# Designing a minibinder for a Bro-N domain-containing protein

A tryptophan sits next to an arginine on a helix of our target, a Bro-N domain-containing protein from Halomonadaceae. Around this pair lie leucines, a proline, a row of serines and a long loop. The binder is a helical miniprotein of 94 residues.

Target sequence: MNSMIALNFLPQDQINLSHSHEKNELKRYRWLALTFLPFDSSISSLMSAIGLECVRRLLSLQEIARKMELEACIDTDNFEKLPLVKTNSQHFFVVDKTMGYQFLARAEEAAQESCSFYRWLLETNATPELHRTLFDFVTQKDSEYLVLQECREQWSMIRSL

Starting binder: SEEDLKLVSESDIDLLKFLIEEVMGDIDYLKEEIAKSDDDEKYSEEEKENAKEADKEIKELFKEFKDLKSKKLITKKVYRRLAKKLGKIADLVF

Predicted complex (target, then binder):
């Protein structure tokens, strides 16, 4: 009973969950790139680069789905409105270092959550064809998390407000 | 300040161009979705008007960007102004 519930994900469900997750991650990083652009173009560039890695993972998911004849499980039409990253203010942009630190801290947390999401999929995966893809995604997300952590830590050196 | 008058790097210019083009593509996609949905009431009149305004403004921004780039006039101060315009356009529709 419990092992059947724990292994209840079909390959199409794992692919669809991963694809939906990466689409949301792409939207988030794209928004962060815009949000930081007037304040710190280096951080904006980092967010944009991580966003491009999300695109590469989406393409990898499409390719493995094609090889497994599961392409119908992927919603390819979901490029509608990007969700705005809400702040606690009327400001759309990072305007000072305190706000930048808050956005970096949230980005680091979300990257850690994304890595944990793929670790969970990898650890519960019963489909050998998906193993390499999920393992690669865990590795990539962990690297992105560590880069974001270092970025936030550099900002903590000047957080004596 | 004097730092504000320095020209930004080529990589910064490439980043701004890339982000302008991404927003422009999203606005184009949104306009197509609005056109498909005229009889579905999926989009409010405000959302439809904001999409038209954003389309006009992103095209004007891209033209201004190209003109300033060709004249080598993109200082840090100009860069921040263009970046803020881009973000405000995105905020209209996303």
């Amino acid at each position: 009973m419990n092992s059947m519930i724990a292994l209840n994900f079909l390959p199409q469900d794992q692919i669809n969950l991963s694809h939906s997750h990466e689409k949301n991650e792409l939207k988030r990083y794209r928004w962060l790139a815009l949000t930081f652009l007037p304040f710190d173009s280096s951080i904006s560039s980092l967010m944009s680069a991580i966003g491009l890695e999300c695109v590469r993972r989406l393409l990898s998911l499409q390719e493995i789905a094609r090889k497994m004849e599961l392409e119908a499980c992927i919603d390819t039409d979901n490029f509608e409105k990007l969700p705005l990253v809400k702040t606690n203010s009327q400001h759309f942009f990072v305007v000072d270092k305190t706000m930048g630190y808050q956005f970096l801290a949230r980005a680091e947390e979300a990257a850690q959550e994304s890595c944990s999401f793929y670790r969970w999929l990898l650890e519960t995966n019963a489909t050998p064809e998906l193993h390499r893809t999920l393992f690669d995604f865990v590795t990539q997300k962990d690297s992105e998390y560590l880069v974001l952590q270092e970025c936030r830590e550099q900002w903590s050196m000047i957080r004596s407000l | 300040s004097e730092e504000d008058l320095k020209l930004v790097s080529e990589s910064d210019i490439d980043l701004l161009k890339f982000l302008i083009e991404e927003v422009m593509g999203d606005i184009d996609y949104l306009k197509e979705e609005i056109a498909k949905s005229d009889d579905d009431e999926k989009y409010s009149e405000e959302e439809k008007e904001n999409a038209k305004e954003a389309d006009k403004e992103i095209k004007e921004l891209f033209k201004e960007f190209k003109d300033l780039k060709s004249k080598k006039l993109i200082t840090k101060k100009v860069y921040r102004r263009l970046a803020k315009k881009l973000g405000k356009i995105a905020d209209l529709v996303f």

Every structure here is a computer model, and every effect on binding is predicted from those models rather than measured. Each step makes several substitutions in the reference, meaning the best design so far. Substituted residues belong to the binder, and the residues they touch belong to the target.

## Helix 1 and the C-terminal tip

Problem: L19 in helix 1 rests on target A33, L34 and L37. A83 in helix 3 meets L37 and P38, and the terminal F94 touches L84. What do L19M, A83W and F94E do to target engagement?

Solution: Engagement is probably far weaker, and the starting design remains the reference. No reliable pose emerges. Tryptophan may overfill alanine's space, and glutamate is a poor partner for leucine, but neither effect is isolated.

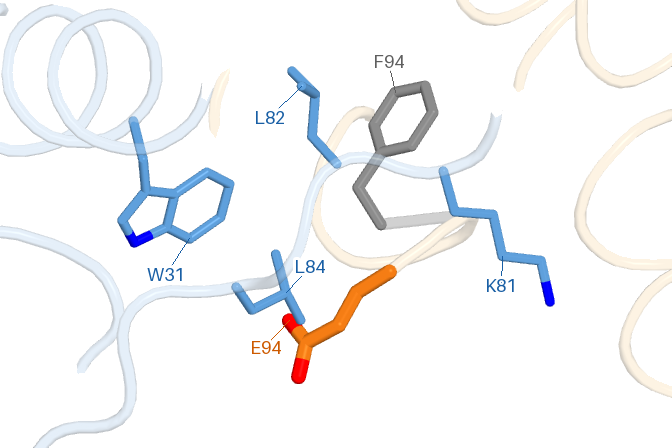
F94E near target W31, K81, L82 and L84, with the variant laid onto the earlier pose, the old side chain gray, the new one orange and the target blue. Throughout, dashed lines are the polar contacts of just the one model drawn; only those that persist from model to model count as bonds in the text.

Problem: In helix 1, E22 forms a salt bridge with target R30, while E33 has no lasting contact. F94 touches L84. How do E22Q, E33N and F94Y affect binding strength?

Solution: Predicted strength increases, and this variant becomes the reference. Q22 hydrogen-bonds to R30, N33 makes no steady contact, and Y94 lies against W31 and L34. The ring's new partners could explain the gain, though the credit cannot be divided.

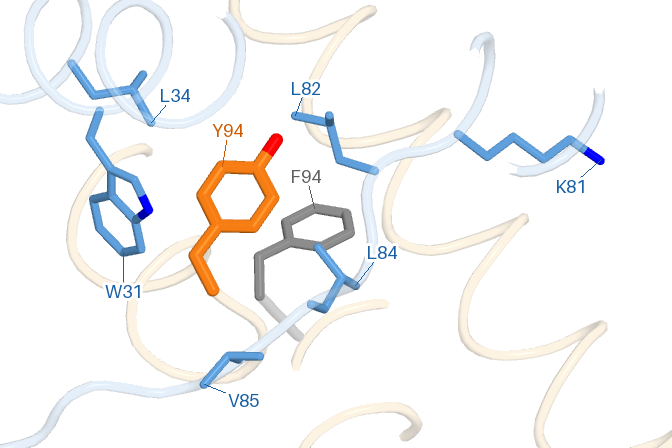
F94Y among target W31, L34, L82 and L84.

Problem: F18 in helix 1 leans on target L52, and R80 in helix 3 on P38. Does the F18Q, R80Q variant bind less well than the reference?

Solution: Yes, far less well in the prediction, so it is dropped. Q18 hydrogen-bonds to S48 instead of covering L52, and Q80 only grazes P38. A polar bond probably cannot repay the lost nonpolar packing.

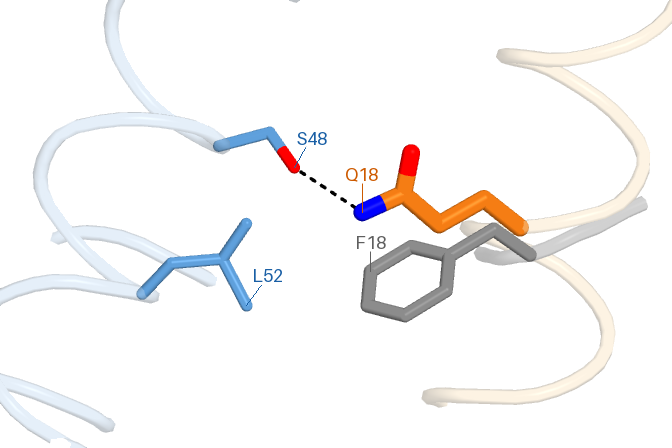
F18Q beside target S48 and L52.

Problem: Neither V8, in the opening loop, nor E47, in helix 2, steadily touches the target. Suppose V8A and E47Q were present. Would this be a poorer binder?

Solution: No, it is predicted to be a better one, and both substitutions carry forward. Neither new residue makes a steady contact, although binder Y79 gains a hydrogen bond to the backbone of target L37. Direct contacts at the two positions do not explain the gain.

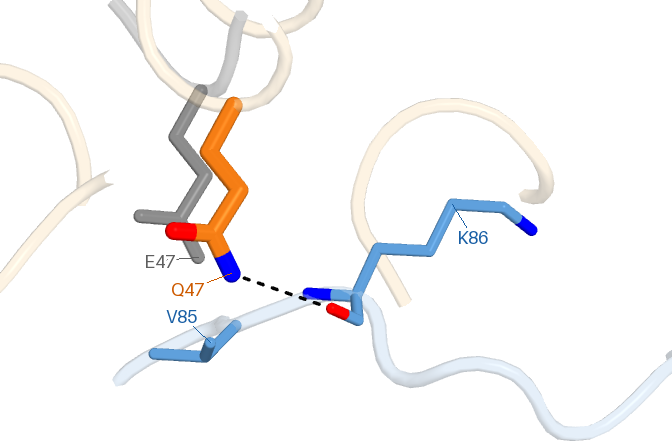
E47Q near target V85 and K86.

## Along the face of helix 1

Problem: L16 grazes target L37. D26 forms a salt bridge with R30 and a hydrogen bond to the L82 backbone, while Y29 lies on N78, K81 and P83. What is the net effect of L16V, D26Y and Y29S?

Solution: A large predicted loss, leaving the reference unchanged. V16 and S29 have no steady partners. Y26 rests on L82 and P83 but makes neither of aspartate's polar bonds. Losing both the charge pair and the ring at 29 likely loosens this end of the helix.

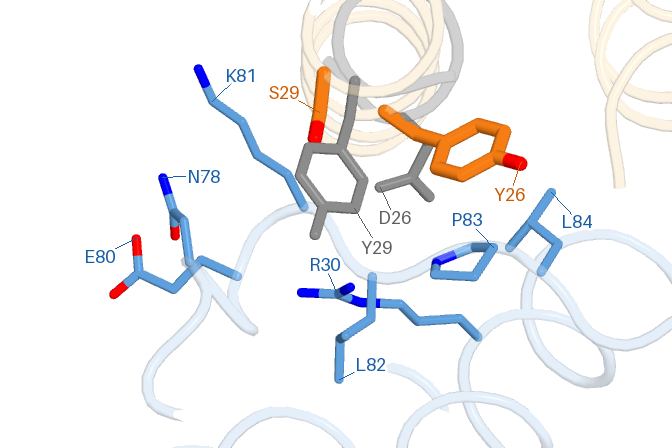
D26Y and Y29S near target R30, N78, K81, L82 and P83.

Problem: L15 nestles among target L37, S41, S44 and S45, while Q47 has no steady partner. Suppose L15K and Q47W were introduced. What would happen to binding?

Solution: It would probably weaken sharply, so neither is kept. The model finds no dependable pose. Burying lysine's charge where leucine fits is a plausible cause, though W47 may contribute.

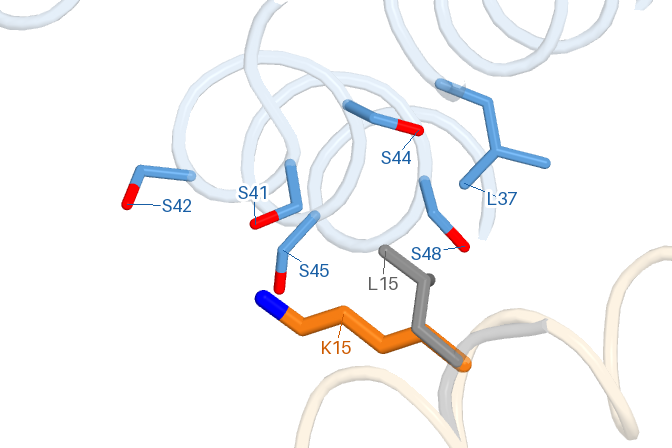
L15K by target L37, S41, S44 and S45, with the variant laid onto the earlier pose.

Problem: F18 covers target L52, and D26 bonds to R30 and the L82 backbone. Predict the consequence of F18V and D26R for engagement.

Solution: Engagement is probably much weaker, and the reference stays. The binder's placement becomes uncertain. Arginine at 26 would face another positive charge in R30, and valine may be too short to reach L52.

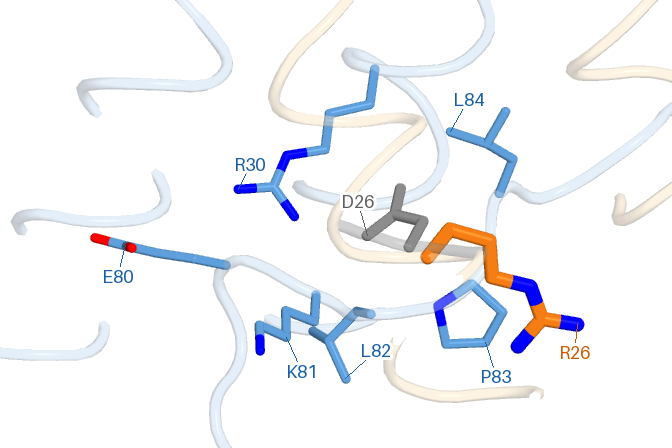
D26R near target R30, K81, L82 and L84.

## The two ends of the binding face

Problem: L92 in helix 3 brushes target K86, and Y94 now rests on L34 and L84. Identify the impact of L92M and Y94W on binding strength.

Solution: Predicted strength is essentially unaffected, and the reference is retained. M92 has no steady contact. W94 keeps L34 and L84 and adds R30, W31 and H91, while binder V23 loses target L34. The spot seems to accept a larger ring, but broader contact need not mean a better design.

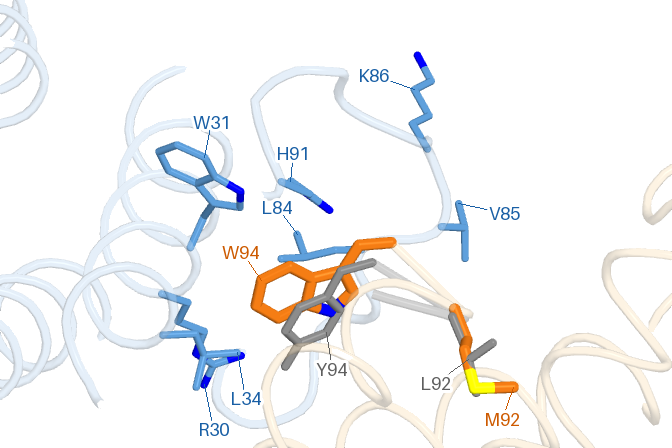
Y94W and L92M near target R30, W31, L34, L84, K86 and H91.

Problem: D12, early in helix 1, hydrogen-bonds to target S41, and L92 brushes K86. Does the D12W, L92I variant bind less well than the reference?

Solution: Yes, it is predicted to bind less well and is set aside. W12 still bonds to S41, and I92 has no steady partner. Binder F18 gains target S48, binder Y79 gains S41, and binder K36 forms a salt bridge with D77. These contacts do not account for the decline.

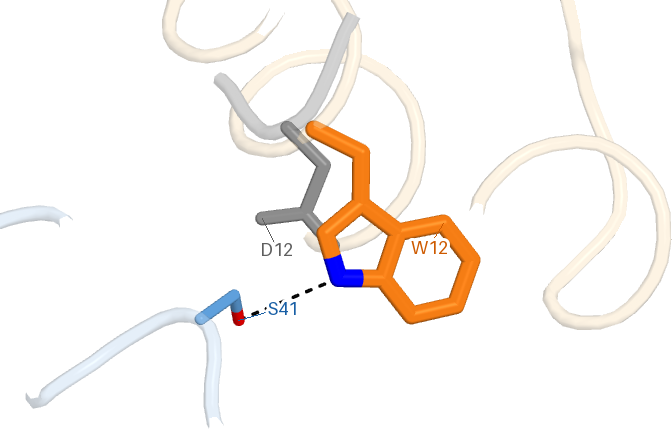
D12W beside target S41.

Problem: D12 bonds to target S41, and A83 sits against L37 and P38. Would D12P and A83M make this a poorer binder?

Solution: Yes, a far poorer one by prediction, and both are discarded. No convincing pose is found. Proline may disturb helix 1 and cannot form a side-chain hydrogen bond. Methionine, like tryptophan earlier, may be too bulky for position 83.

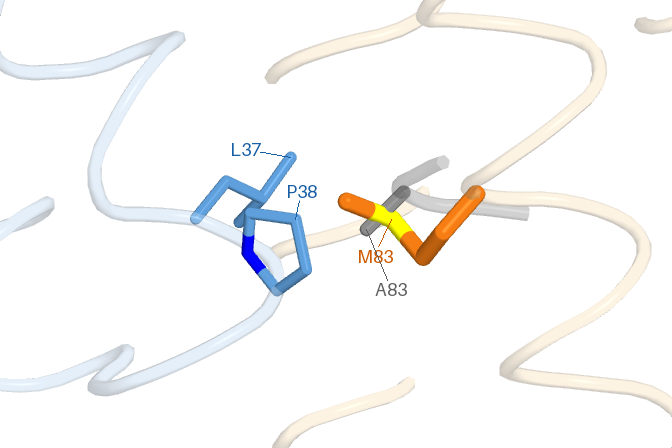
A83M next to target L37 and P38.

## Helix 3 around position 87

Problem: Q22 hydrogen-bonds to target R30, and G87 in helix 3 only skims F93. What is the net effect of Q22E and G87Q?

Solution: A predicted net gain, making this the new reference. E22 restores the salt bridge to R30. Q87 hydrogen-bonds to the backbone of L34 and T35 while lying against P38 and F93. Binder F18 also gains target S48, and binder D26 packs against R30. Glutamine seems to fill space that glycine leaves empty, but the restored charge may help too.

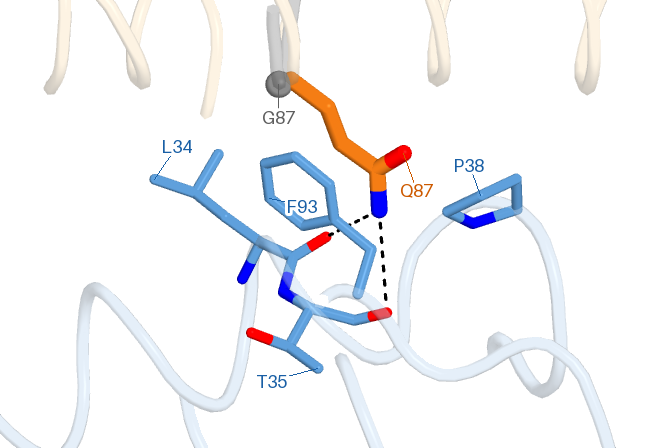
G87Q among target L34, T35, P38 and F93.

Problem: Y29 lies along target N78, K81, L82 and P83. Q87 bonds to the L34 and T35 backbone, and D91 in helix 3 holds K86 through a salt bridge and a backbone hydrogen bond. Suppose Y29K, Q87I and D91P were introduced. What would happen to binding?

Solution: It would probably weaken greatly, so the reference holds. The pose shifts, with K29 meeting F79 and P91 just brushing L84. I87 touches L34, P38 and F93, but its side chain cannot hydrogen-bond. Losing polar anchors and putting proline in a helix are both likely costs.

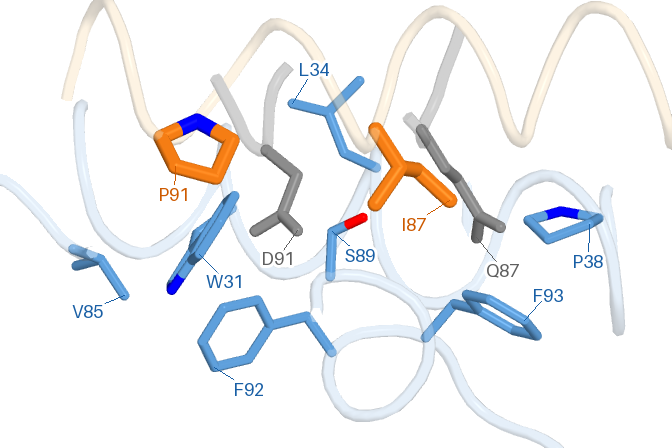
Q87I and D91P near target L34, P38, V85, F92 and F93.

Problem: Q87 bonds to target L34 and T35, D91 pairs with K86, and Y94 rests on R30, W31 and L84. Predict the consequence of Q87N, D91N and Y94F for engagement.

Solution: Engagement is probably far weaker, and none is adopted. In a shifted pose, N87 keeps the L34 bond but loses T35, N91 moves to F92, and F94 meets F79. Each substitution looks mild, yet together they remove reach, a charge and a hydroxyl that may help position the binder.

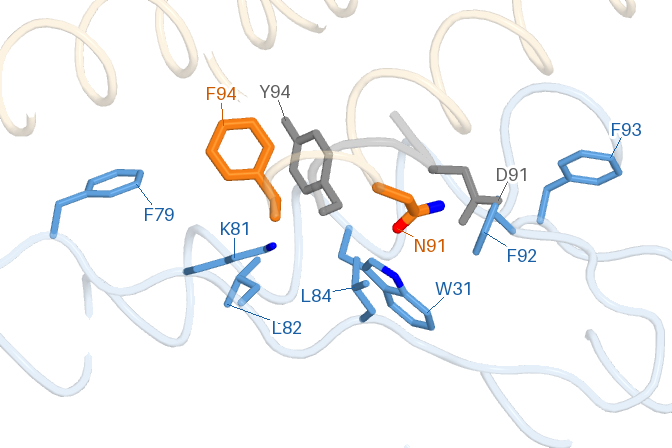
Y94F and D91N near target W31, F79, L84 and F92.

Problem: L15 sits among target L37, S41, S44 and S45, and Q87 bonds to the L34 and T35 backbone. How do L15N and Q87H affect binding strength?

Solution: Predicted strength falls steeply, and the reference stands. N15 hydrogen-bonds to S44 and S48 but leaves L37. H87 touches L34, F92 and F93, and bonds to the F92 backbone instead. The new hydrogen bonds apparently do not make up for the original fit.

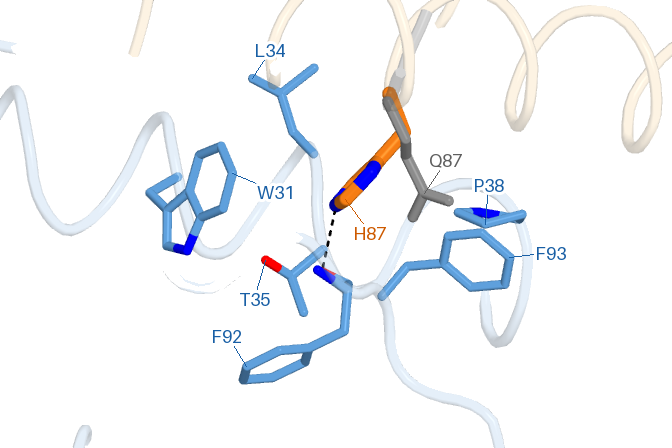
Q87H among target L34, T35, P38, F92 and F93.

## Helix 1 over target L37

Problem: L16 grazes target L37, and L92 grazes K86. Does the L16Y, L92K variant bind less well than the reference?

Solution: Yes, much less well in the model, so it goes no further. Y16 presses on L37, and K92 has no steady contact. The pose shifts, separating binder L15 from target S41, binder F18 from S48 and binder D26 from its packing on R30. The larger ring may lever helix 1 out of place.

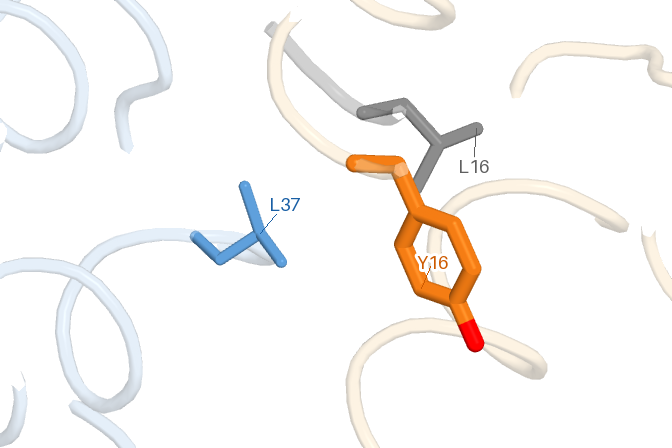
L16Y beside target L37.

Problem: D12 bonds to target S41, and L15 fits between L37 and the serines. Suppose D12L and L15Y were present. Would this be a poorer binder?

Solution: Yes, it is expected to be far poorer and is not kept. No trustworthy pose results. Leucine's side chain cannot bond to S41, and tyrosine may be too large for the hollow at 15.

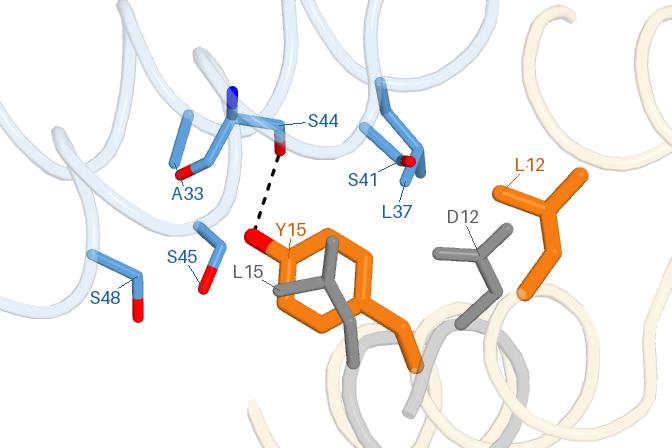
L15Y and D12L near target L37, S41, S44 and S45.

Problem: L15 contacts target L37, S41, S44 and S45. Q47 by now hydrogen-bonds to the K86 backbone, and R80 leans on P38. What is the net effect of L15V, Q47M and R80Y?

Solution: A large predicted loss, so the reference is unchanged. The binder shifts. V15 retains only L37 and S41, M47 trades the K86 bond for contact with E80, and Y80 covers P38 and F93. Valine may underfill leucine's space, though the other substitutions could matter as much.

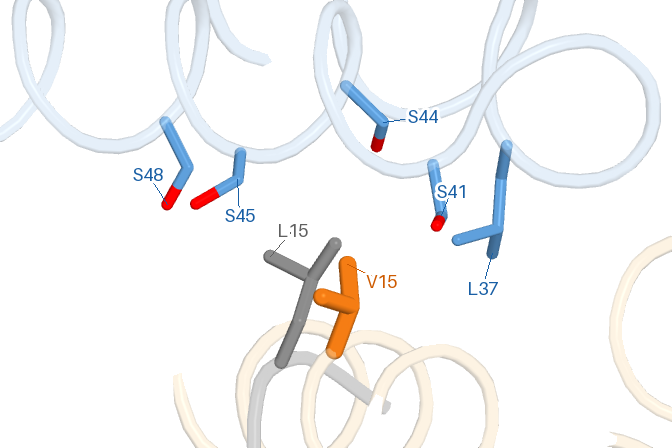
L15V by target L37, S41, S44 and S45.

Problem: L19 rests on target A33 and L37, while Y43, in a binder loop, brushes L84. What would happen to binding with L19G and Y43D?

Solution: It would probably weaken considerably, and both are left behind. The pose moves, G19 only skims W31 and L34, and D43 has no steady partner. Binder D12 and L15 both lose target S41. Glycine likely removes central packing and makes the helix less stable.

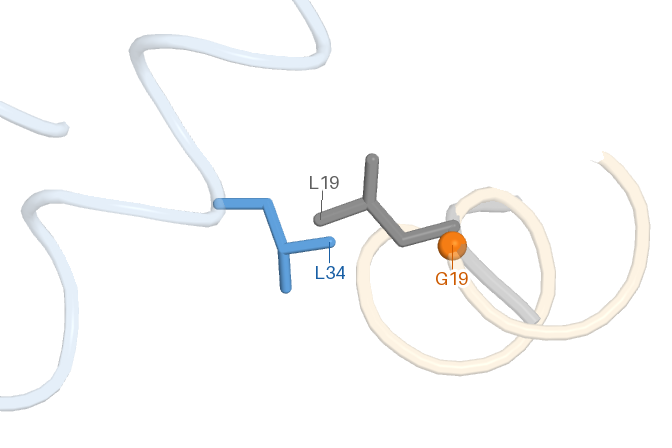
L19G near target L34, with the old binder laid onto the new pose.

## The interface as a whole

The best design is the reference established by Q22E and G87Q. It differs from the start by V8A, E33N, E47Q, G87Q and F94Y, with position 22 back to glutamate. It is predicted to bind far better than the starting design, and its modelled interface is confident.

Final binder: SEEDLKLASESDIDLLKFLIEEVMGDIDYLKENIAKSDDDEKYSEEQKENAKEADKEIKELFKEFKDLKSKKLITKKVYRRLAKKLQKIADLVY

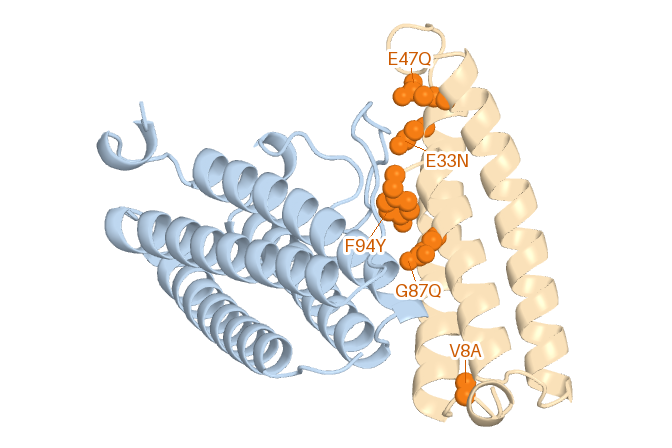
The whole final complex, with the target pale blue, the binder pale orange and side chains that differ from the start shown as orange spheres.

No substitution is tested alone, so these preferences are inferences. On helix 1, the predictions favor leucines at 15 and 19 against target L37, and phenylalanine at 18 over L52. Around that nonpolar core, they favor aspartate at 12 for target S41, acidic residues at 22 and 26 facing R30, and tyrosine at 29 along the target's loop.

On helix 3, they favor a small residue at 83 and arginine at 80 against target P38, glutamine at 87 reaching the L34 and T35 backbone, and aspartate at 91 for K86. Tyrosine or tryptophan suits position 94, near target W31 and L84.

The predictions weigh against resizing L15 or making it polar, adding bulk at 16 or 83, placing positive charge opposite target R30, and introducing proline or glycine at helical contact positions.